# Designing an antibody against a TrfB repressor domain

A tyrosine sits on one of this target's helices, flanked by lysines and arginines. The target is a TrfB transcriptional repressor domain-containing protein from Ideonella sakaiensis, and the binder is an antibody Fv. All structures and binding effects here are computed rather than measured, so they may be mistaken.

Target sequence: MTPEQFEALASLARLQATAESVRMVMVDGLSQVEAGERTGKSKQAVYRDVRKARQVLALARQACGLPPDSAA

Starting antibody: VH: EVQLVESGGGVVQPGRSLRLSCAASEFTFSKYDMHWVRQAPGKGLEWVALISDKANHKYYADSVKGRFTISRDNSKNTLYLQMNSLRAEDTAVYYCARNYVEEDNYSVGMDVWGQGTTVTVSS VL: EIVMTQSPAFMSATPGDKVNISCKASQDIIDEVNWYQQKPGEAAIFIIQEATKRLPGISPRFSGSGYGTDFTLTINNIESEDAAYYFCLQAYEDILTFGGGTKVEIK

Predicted complex (target, then binder):
Amino acid sequence: MTPEQFEALASLARLQATAESVRMVMVDGLSQVEAGERTGKSKQAVYRDVRKARQVLALARQACGLPPDSAA
Amino acid sequence: EVQLVESGGGVVQPGRSLRLSCAASEFTFSKYDMHWVRQAPGKGLEWVALISDKANHKYYADSVKGRFTISRDNSKNTLYLQMNSLRAEDTAVYYCARNYVEEDNYSVGMDVWGQGTTVTVSS
Amino acid sequence: EIVMTQSPAFMSATPGDKVNISCKASQDIIDEVNWYQQKPGEAAIFIIQEATKRLPGISPRFSGSGYGTDFTLTINNIESEDAAYYFCLQAYEDILTFGGGTKVEIK
Repeated sequence: MTPEQFEALASLARLQATAESVRMVMVDGLSQVEAGERTGKSKQAVYRDVRKARQVLALARQACGLPPDSAA
Repeated sequence: EVQLVESGGGVVQPGRSLRLSCAASEFTFSKYDMHWVRQAPGKGLEWVALISDKANHKYYADSVKGRFTISRDNSKNTLYLQMNSLRAEDTAVYYCARNYVEEDNYSVGMDVWGQGTTVTVSS
Repeated sequence: EIVMTQSPAFMSATPGDKVNISCKASQDIIDEVNWYQQKPGEAAIFIIQEATKRLPGISPRFSGSGYGTDFTLTINNIESEDAAYYFCLQAYEDILTFGGGTKVEIK
């Protein structure tokens, strides 16, 4: 996704302190393990944060009449 | 068959130390995060600690933080729990558990448990 | 830390019953709940991941539901071998916490 799309998603999902690692995965294409290594977070923590963001994205798409992302 | 076998339990006086070991077999130990969980007699389960596969992340329950140290030796396929300043409240069966792994799913889950080792702290 | 409150603490069921066990989190944990079964004198068995995902080899009689703060483990057509303690676990933070447990007896 684009950086602008991500900033909107981060606001909707209230990521705040978790936004950096989630951006590395969703915008920069890093693995969850690598994003964790760069931010001092466990791979489990990155996984949970990305999953929350993707669930919020799926709901937002549905609210706009768009197909939800089945990859969540 | 995947196995975890705990050892090192016993009866000790308050204030003393014990070291628990957990021997892993039949899986690639170095690829798995590992947990310690305990259960006091007649009580529920209490999570104690987690160590990541590379040992670069360690987490402790508040009840044991500062007294217990989780560690691992991947060359020996062994997980450890160093328990210092033991209290009567630490009396429990201690289980080691492997964290479940599924491709690209890093959710927590303890899919393989050992049989447990008993620690009794009494005066 | 996140507190997981289970209810009931104890229940008795008849073979064939549908049983519901509740687990409530002290904060929003999305779907990061595990369910475990423990028979007396044994280690626990991992049955449900991420509130709803049944582990391989777990009977389809077990199902999980919920999101946010309220979660339920459901046992359909309960059998005598399902007599056990059931525990929820929050997996939302790095420091994990179990619920207090629910003892299920079969009569």

Numbering is sequential along each chain. Antibody residues are marked heavy or light, and all others belong to the target. Each design modifies the baseline, the best antibody so far, and replaces it only if predicted to be better.

## Design 1

Q: Heavy Val108 in CDR-H3 grazes Gln44, while light Ile30 in CDR-L1 grazes Lys52 and Gln55. Does changing heavy valine 108 to tyrosine and light isoleucine 30 to threonine make a better or worse binder?

A: A better one, by prediction, and both replacements enter the baseline. Heavy Tyr108 packs against Gln44, while light Thr30 only brushes Gln55. The longer reach of the ring probably helps.

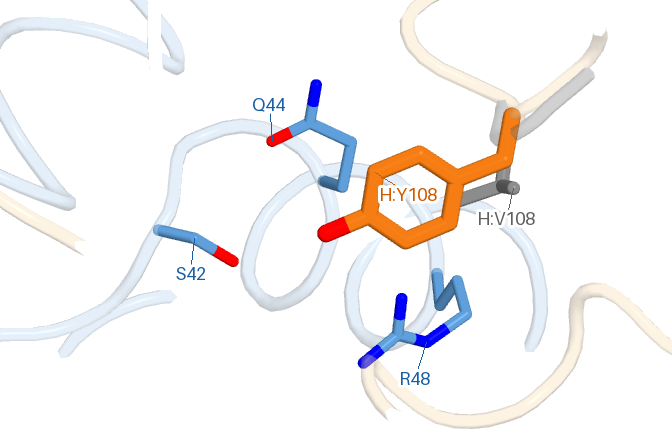
Heavy valine 108 to tyrosine near Ser42, Gln44 and Arg48, with the old side chain gray, the new orange and target residues blue. Here and below, any dashes link polar atoms that lie close in one sampled model; the discussion ignores those that don't recur across predictions.

## Design 2

Q: In CDR-H3, heavy Asp104 makes a backbone hydrogen bond to Gln32, heavy Tyr106 lies against Gln32, Val33, Lys43, Gln44 and Tyr47, and heavy Ser107 touches Tyr47. How would changing heavy aspartate 104 to histidine, tyrosine 106 to lysine and serine 107 to tyrosine affect the interaction?

A: It is predicted to weaken greatly, and no reliable binding arrangement emerges. Trading a broadly packed ring for a positive charge near Lys43 is a plausible cause, though any of these replacements could contribute.

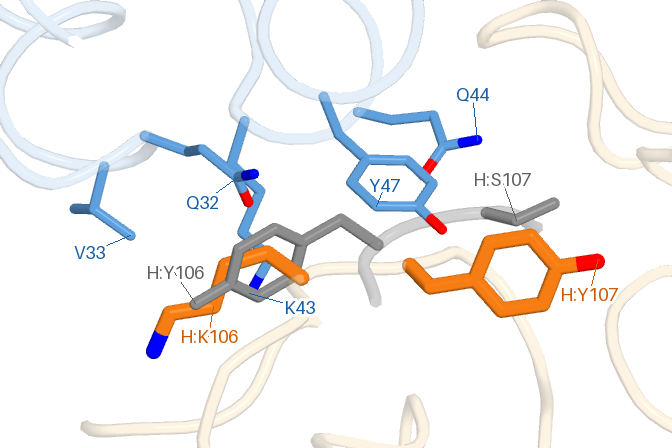
Heavy tyrosine 106 to lysine and serine 107 to tyrosine, near Val33, Lys43 and Tyr47.

## Design 3

Q: Heavy Asn105 hydrogen-bonds to Tyr47 and rests against it, light Glu32 leans on Arg48, and light Glu93 skims Arg48. Does changing heavy asparagine 105 to arginine, light glutamate 32 to phenylalanine and light glutamate 93 to threonine compromise recognition?

A: No, predicted recognition improves, and all three are kept. Light Phe32 packs against Tyr47, Arg48 and Arg51, while light Thr93 still skims Arg48. Heavy Arg105 rests on Tyr47, close to the like charge of Arg51. Aromatic rings pair well with tyrosine and arginine, which may offset that repulsion and the loss of light Asp94's salt bridge to Arg48.

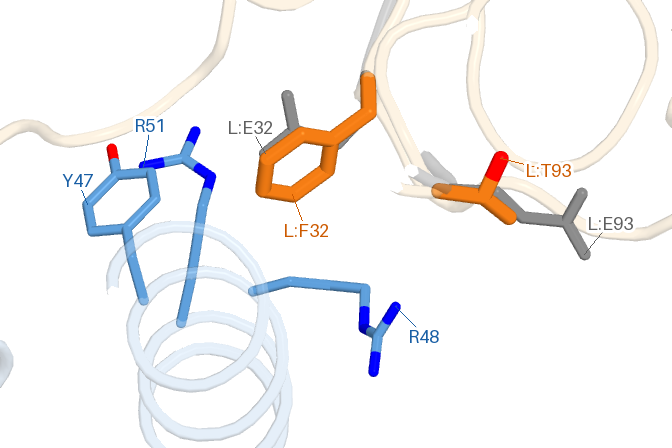
Light glutamate 32 to phenylalanine and glutamate 93 to threonine, near Tyr47, Arg48 and Arg51.

## Design 4

Q: Heavy Asp104 and light Tyr92 make backbone hydrogen bonds to Gln32 and Arg48, respectively. Light Asp31 salt-bridges Arg51 and hydrogen-bonds to Gln55. Is changing heavy aspartate 104 to leucine, light aspartate 31 to alanine and light tyrosine 92 to phenylalanine positive, negative or null for affinity?

A: Negative, the prediction says. Both backbone bonds survive, but light Phe92 gives up the tyrosine's packing against Arg48. Light Ala31 can make neither of the aspartate's bonds, probably the larger cost.

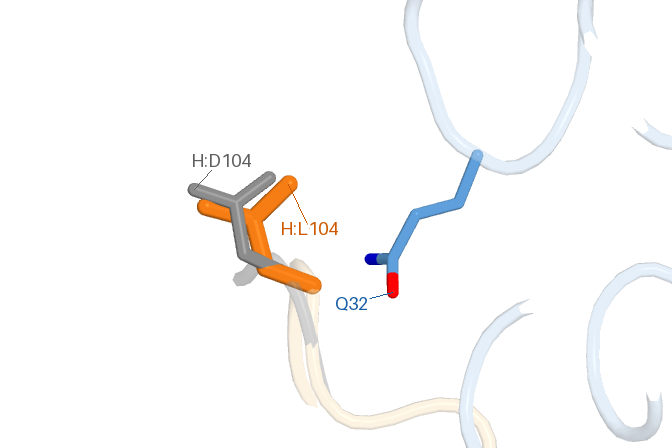
Heavy aspartate 104 to leucine beside Gln32.

## Design 5

Q: Heavy Asp33 in CDR-H1 salt-bridges Lys43 and hydrogen-bonds to Gln44, while heavy Arg105 rests on Tyr47. Does changing heavy aspartate 33 to alanine and arginine 105 to tryptophan make a better or worse binder?

A: A worse one, as modelled. Heavy Trp105 stays on Tyr47 and removes the repulsion with Arg51, but heavy Ala33 has no lasting contact. Losing the aspartate's bonds likely outweighs that relief.

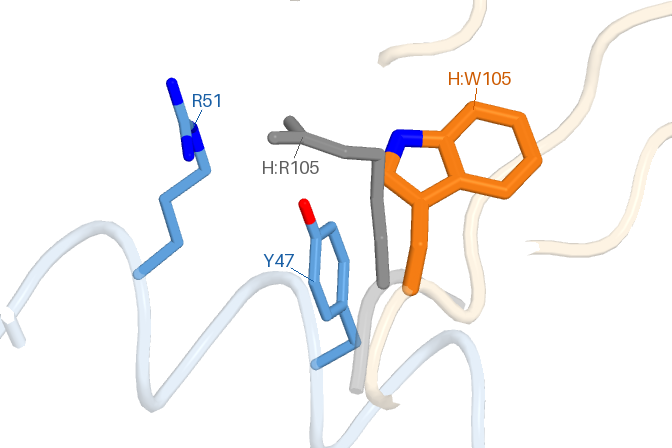
Heavy arginine 105 to tryptophan near Tyr47 and Arg51.

## Design 6

Q: Heavy His57 in CDR-H2 touches Ser42, and light Phe32 lies against Tyr47, Arg48 and Arg51. How would changing heavy histidine 57 to tyrosine and light phenylalanine 32 to glutamate affect the interaction?

A: It is expected to weaken. Heavy Tyr57 adds packing against Lys41 and a hydrogen bond to its backbone, but light Glu32 retains only Arg48. Even among arginines, light position 32 seems better served by a ring than by an acid.

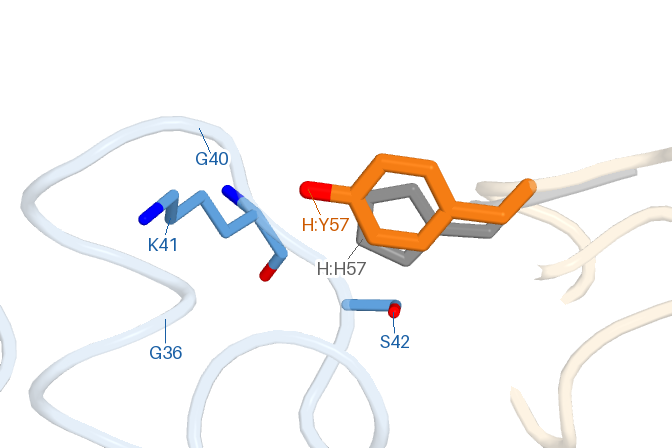
Heavy histidine 57 to tyrosine near Gly40, Lys41 and Ser42.

## Design 7

Q: Light Asp31 bonds with Arg51 and Gln55, while light Lys53 in CDR-L2 holds a like charge near Arg51. Does changing light aspartate 31 to glutamine and lysine 53 to glutamate compromise recognition?

A: Yes, predicted recognition suffers. Light Gln31 merely brushes its former partners, and light Glu53 hardly reaches Arg51. A nearby acid apparently cannot substitute for one placed to form a salt bridge.

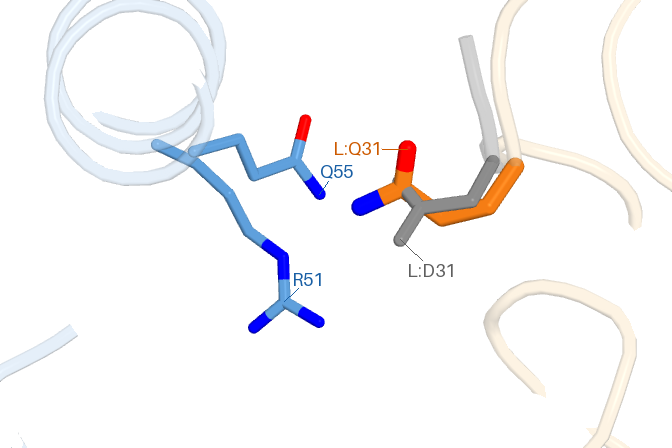
Light aspartate 31 to glutamine near Arg51 and Gln55.

## Design 8

Q: Heavy Asp33 bonds with Lys43 and Gln44, light Lys53 sits near Arg51, and light Tyr92 contacts Arg48. How does changing heavy aspartate 33 to tyrosine, light lysine 53 to arginine and light tyrosine 92 to phenylalanine rate for affinity?

A: Negative, by prediction. Heavy Tyr33 covers Ser42, Lys43 and Gln44 and keeps the Gln44 hydrogen bond, but forfeits the salt bridge. Light Arg53 makes no stable contact, and light Phe92 keeps only the backbone bond. Extra packing seems a poor exchange for charge pairing with Lys43.

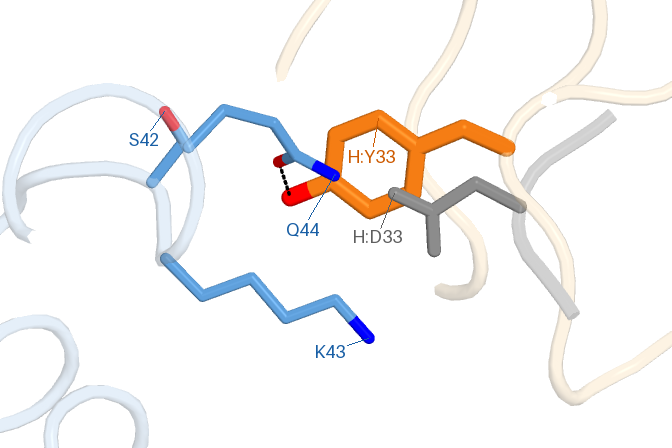
Heavy aspartate 33 to tyrosine near Ser42, Lys43 and Gln44.

## Design 9

Q: Light Thr30 has no regular partner, light Phe32 lies against Tyr47, Arg48 and Arg51, and light Glu50 hydrogen-bonds to Tyr47 and salt-bridges Arg51. Does changing light threonine 30 to valine, phenylalanine 32 to methionine and glutamate 50 to isoleucine make a better or worse binder?

A: A worse binder is predicted. Light Val30 reaches Lys52 and light Met32 keeps the ring's partners, but light Ile50 barely meets Tyr47 or Arg51. The glutamate's lost bonds are the likeliest explanation.

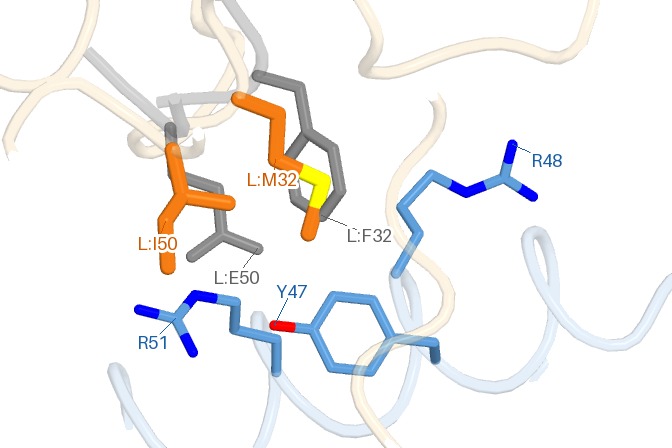
Light phenylalanine 32 to methionine and glutamate 50 to isoleucine, near Tyr47, Arg48 and Arg51.

## Design 10

Q: Heavy Tyr106 spans the patch from Gln32 to Tyr47, and light Glu50 bonds with Tyr47 and Arg51. How would changing heavy tyrosine 106 to valine and light glutamate 50 to valine affect the interaction?

A: The modelled interaction weakens. Heavy Val106 reaches only Lys43 and Tyr47, and light Val50 just grazes Arg51. Valine is probably too small for the first role and too nonpolar for the second.

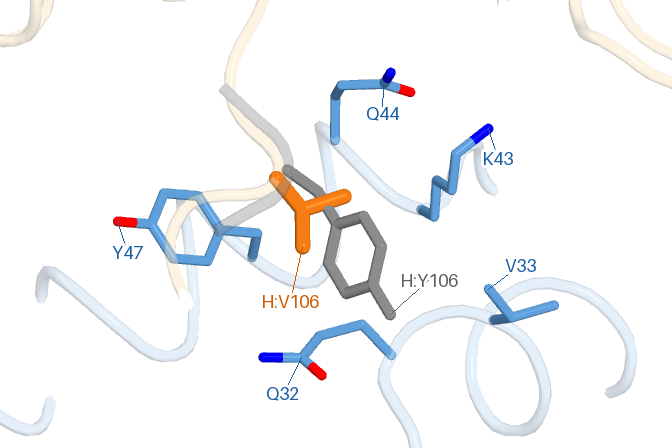
Heavy tyrosine 106 to valine among Gln32, Val33, Lys43, Gln44 and Tyr47.

## Design 11

Q: Light Thr30 lacks a regular partner, and light Lys53 sits near Arg51. Does changing light threonine 30 to methionine and lysine 53 to arginine compromise recognition?

A: No, computed recognition improves, and both join the baseline. Light Met30 packs against Arg51 and Lys52, plausibly along their hydrocarbon stems. Light Arg53 makes no stable contact, which may ease repulsion from Arg51. The two effects cannot be separated here.

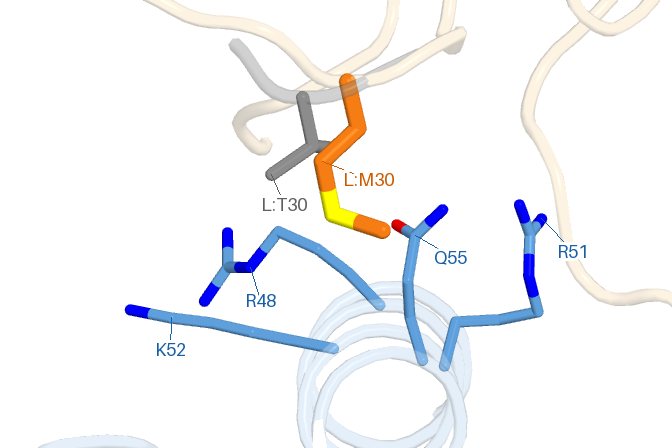
Light threonine 30 to methionine near Arg48, Arg51, Lys52 and Gln55.

## Design 12

Q: Heavy Arg105 rests on Tyr47, heavy Tyr106 fills its broad patch, and light Asp94 in CDR-L3 hydrogen-bonds to Ser42. How does changing heavy arginine 105 to serine, heavy tyrosine 106 to phenylalanine and light aspartate 94 to glutamate rate for affinity?

A: Negative, as computed. Heavy Ser105 hydrogen-bonds to Tyr47, heavy Phe106 keeps the same neighbors, and light Glu94 trades Ser42 for a salt bridge with Arg48. Heavy His57 loses its contact with Gly40 and its bond to the Lys41 backbone, but no clear cause emerges.

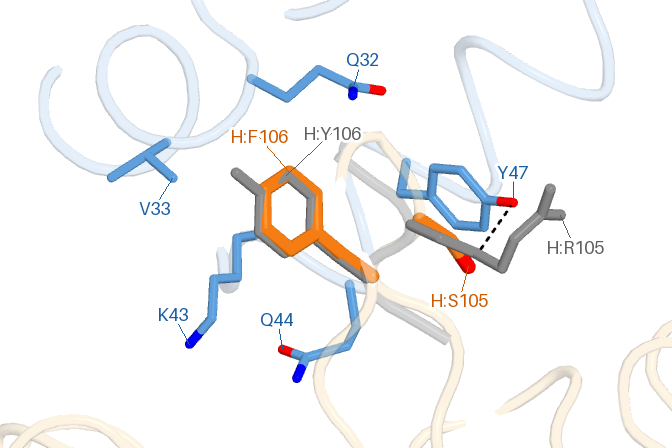
Heavy tyrosine 106 to phenylalanine and arginine 105 to serine, near Gln32, Lys43 and Tyr47.

## Design 13

Q: Heavy Asp33 bonds with Lys43 and Gln44, which heavy Tyr106 also touches. Does changing heavy aspartate 33 to asparagine and tyrosine 106 to phenylalanine make a better or worse binder?

A: Worse, by prediction. Heavy Phe106 preserves the packing and heavy Asn33 the hydrogen bond, but Lys43 loses its salt bridges to heavy position 33 and heavy Asp53. Charge probably matters, though the missing tyrosine hydroxyl may too.

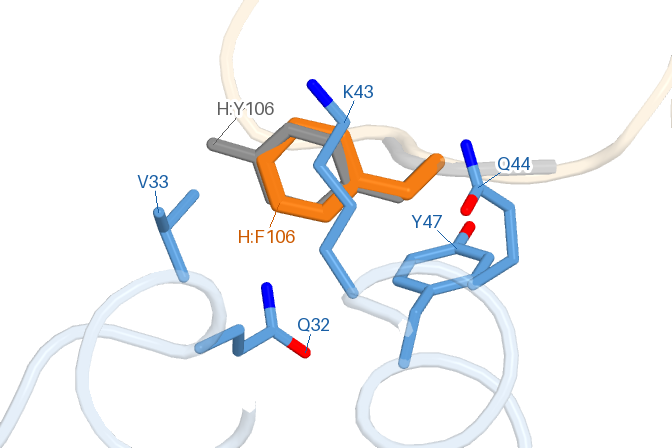
Heavy tyrosine 106 to phenylalanine among Gln32, Val33, Lys43, Gln44 and Tyr47.

## Design 14

Q: Heavy His57 lies along Gly40, Lys41 and Ser42, bonding to the Lys41 backbone, and light Asp31 salt-bridges Arg51. How would changing heavy histidine 57 to glutamine and light aspartate 31 to glutamate affect the interaction?

A: Little change is predicted, so the baseline stays. Heavy Gln57 keeps the backbone bond and the Ser42 contact, while light Glu31 keeps the salt bridge and hydrogen-bonds to Gln55. Both appear to preserve the useful chemistry.

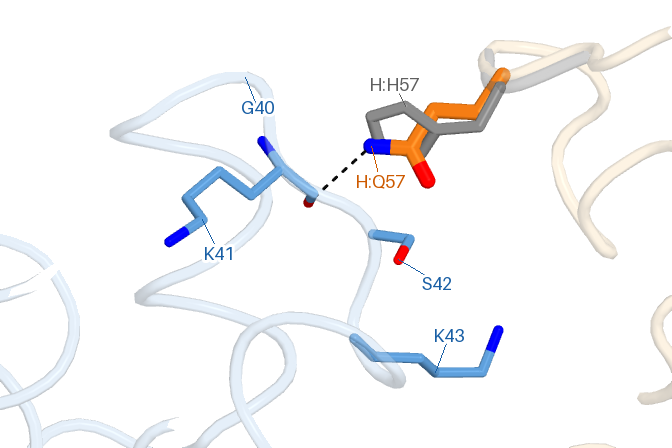
Heavy histidine 57 to glutamine near Gly40, Lys41, Ser42 and Lys43.

## Design 15

Q: Heavy Asp53 in CDR-H2 salt-bridges Lys43, and heavy Arg105 rests on Tyr47. Does changing heavy aspartate 53 to glutamate and arginine 105 to proline compromise recognition?

A: Yes, the predicted recognition declines. Both positions keep their partners, so direct contacts do not explain it. A longer acid or a rigid proline may shift the loops, since heavy His57 loosens from Gly40 and Lys41.

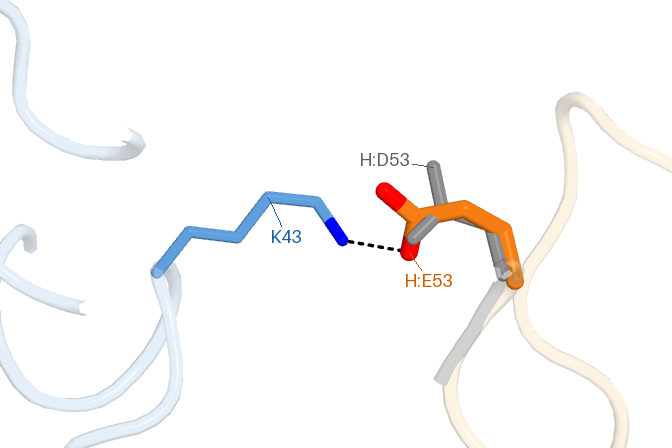
Heavy aspartate 53 to glutamate beside Lys43.

## Design 16

Q: Heavy Asp33 and heavy Tyr106 both engage Lys43 and Gln44, and light Asp94 bonds with Ser42. How does changing heavy aspartate 33 to serine, heavy tyrosine 106 to valine and light aspartate 94 to serine rate for affinity?

A: Strongly negative, by prediction, with no dependable model of the complex. Removing two acids and a large ring together probably leaves too little holding Ser42, Lys43 and Gln44.

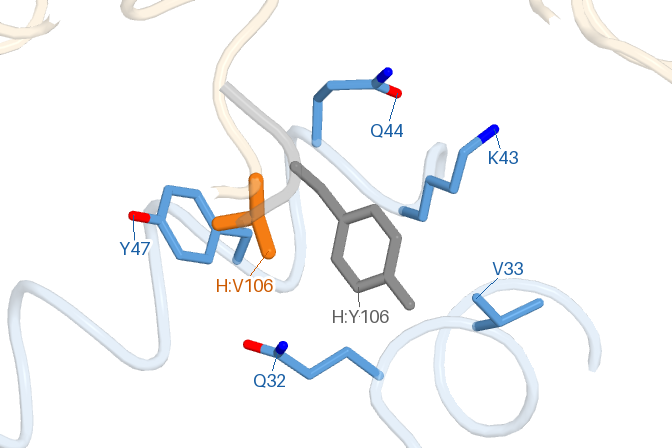
Heavy tyrosine 106 to valine, overlaid on the baseline's pose, near Val33, Lys43 and Tyr47.

## What this target wants

Design 11 is the best overall, with a confidently modelled interface and far better predicted binding than the start. It carries heavy Arg105 and Tyr108, and light Met30, Phe32, Arg53 and Thr93.

Final antibody: VH: EVQLVESGGGVVQPGRSLRLSCAASEFTFSKYDMHWVRQAPGKGLEWVALISDKANHKYYADSVKGRFTISRDNSKNTLYLQMNSLRAEDTAVYYCARNYVEEDRYSYGMDVWGQGTTVTVSS VL: EIVMTQSPAFMSATPGDKVNISCKASQDIMDFVNWYQQKPGEAAIFIIQEATRRLPGISPRFSGSGYGTDFTLTINNIESEDAAYYFCLQAYTDILTFGGGTKVEIK

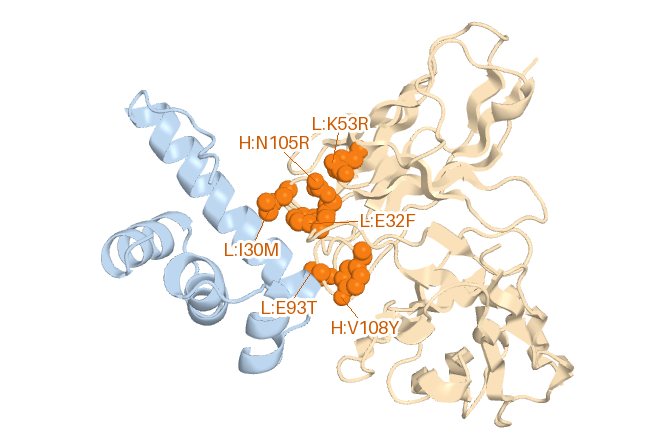
The final complex, with the target pale blue, the binder pale orange and side chains that differ from the start as orange spheres.

Since every design combines replacements, individual roles remain inferences. The predictions favor well-placed acids: heavy Asp33 and Asp53 at Lys43, light Glu50 at Tyr47 and Arg51, and aspartate or glutamate at light position 31 for Arg51. Heavy Lys54 pairs with Glu37, though it is never varied.

They also favor large side chains for packing: heavy Tyr106 between Val33 and Tyr47, heavy Tyr108 on Gln44, light Phe32 against Tyr47 and the arginines, and light Met30 along Arg51 and Lys52. At the target's loop around Lys41, heavy position 57 appears to accept histidine or glutamine.

The predictions argue against neutralizing the acids at heavy 33, light 31 or light 50, shrinking heavy Tyr106 or making it a lysine, and putting an acid in place of light Phe32.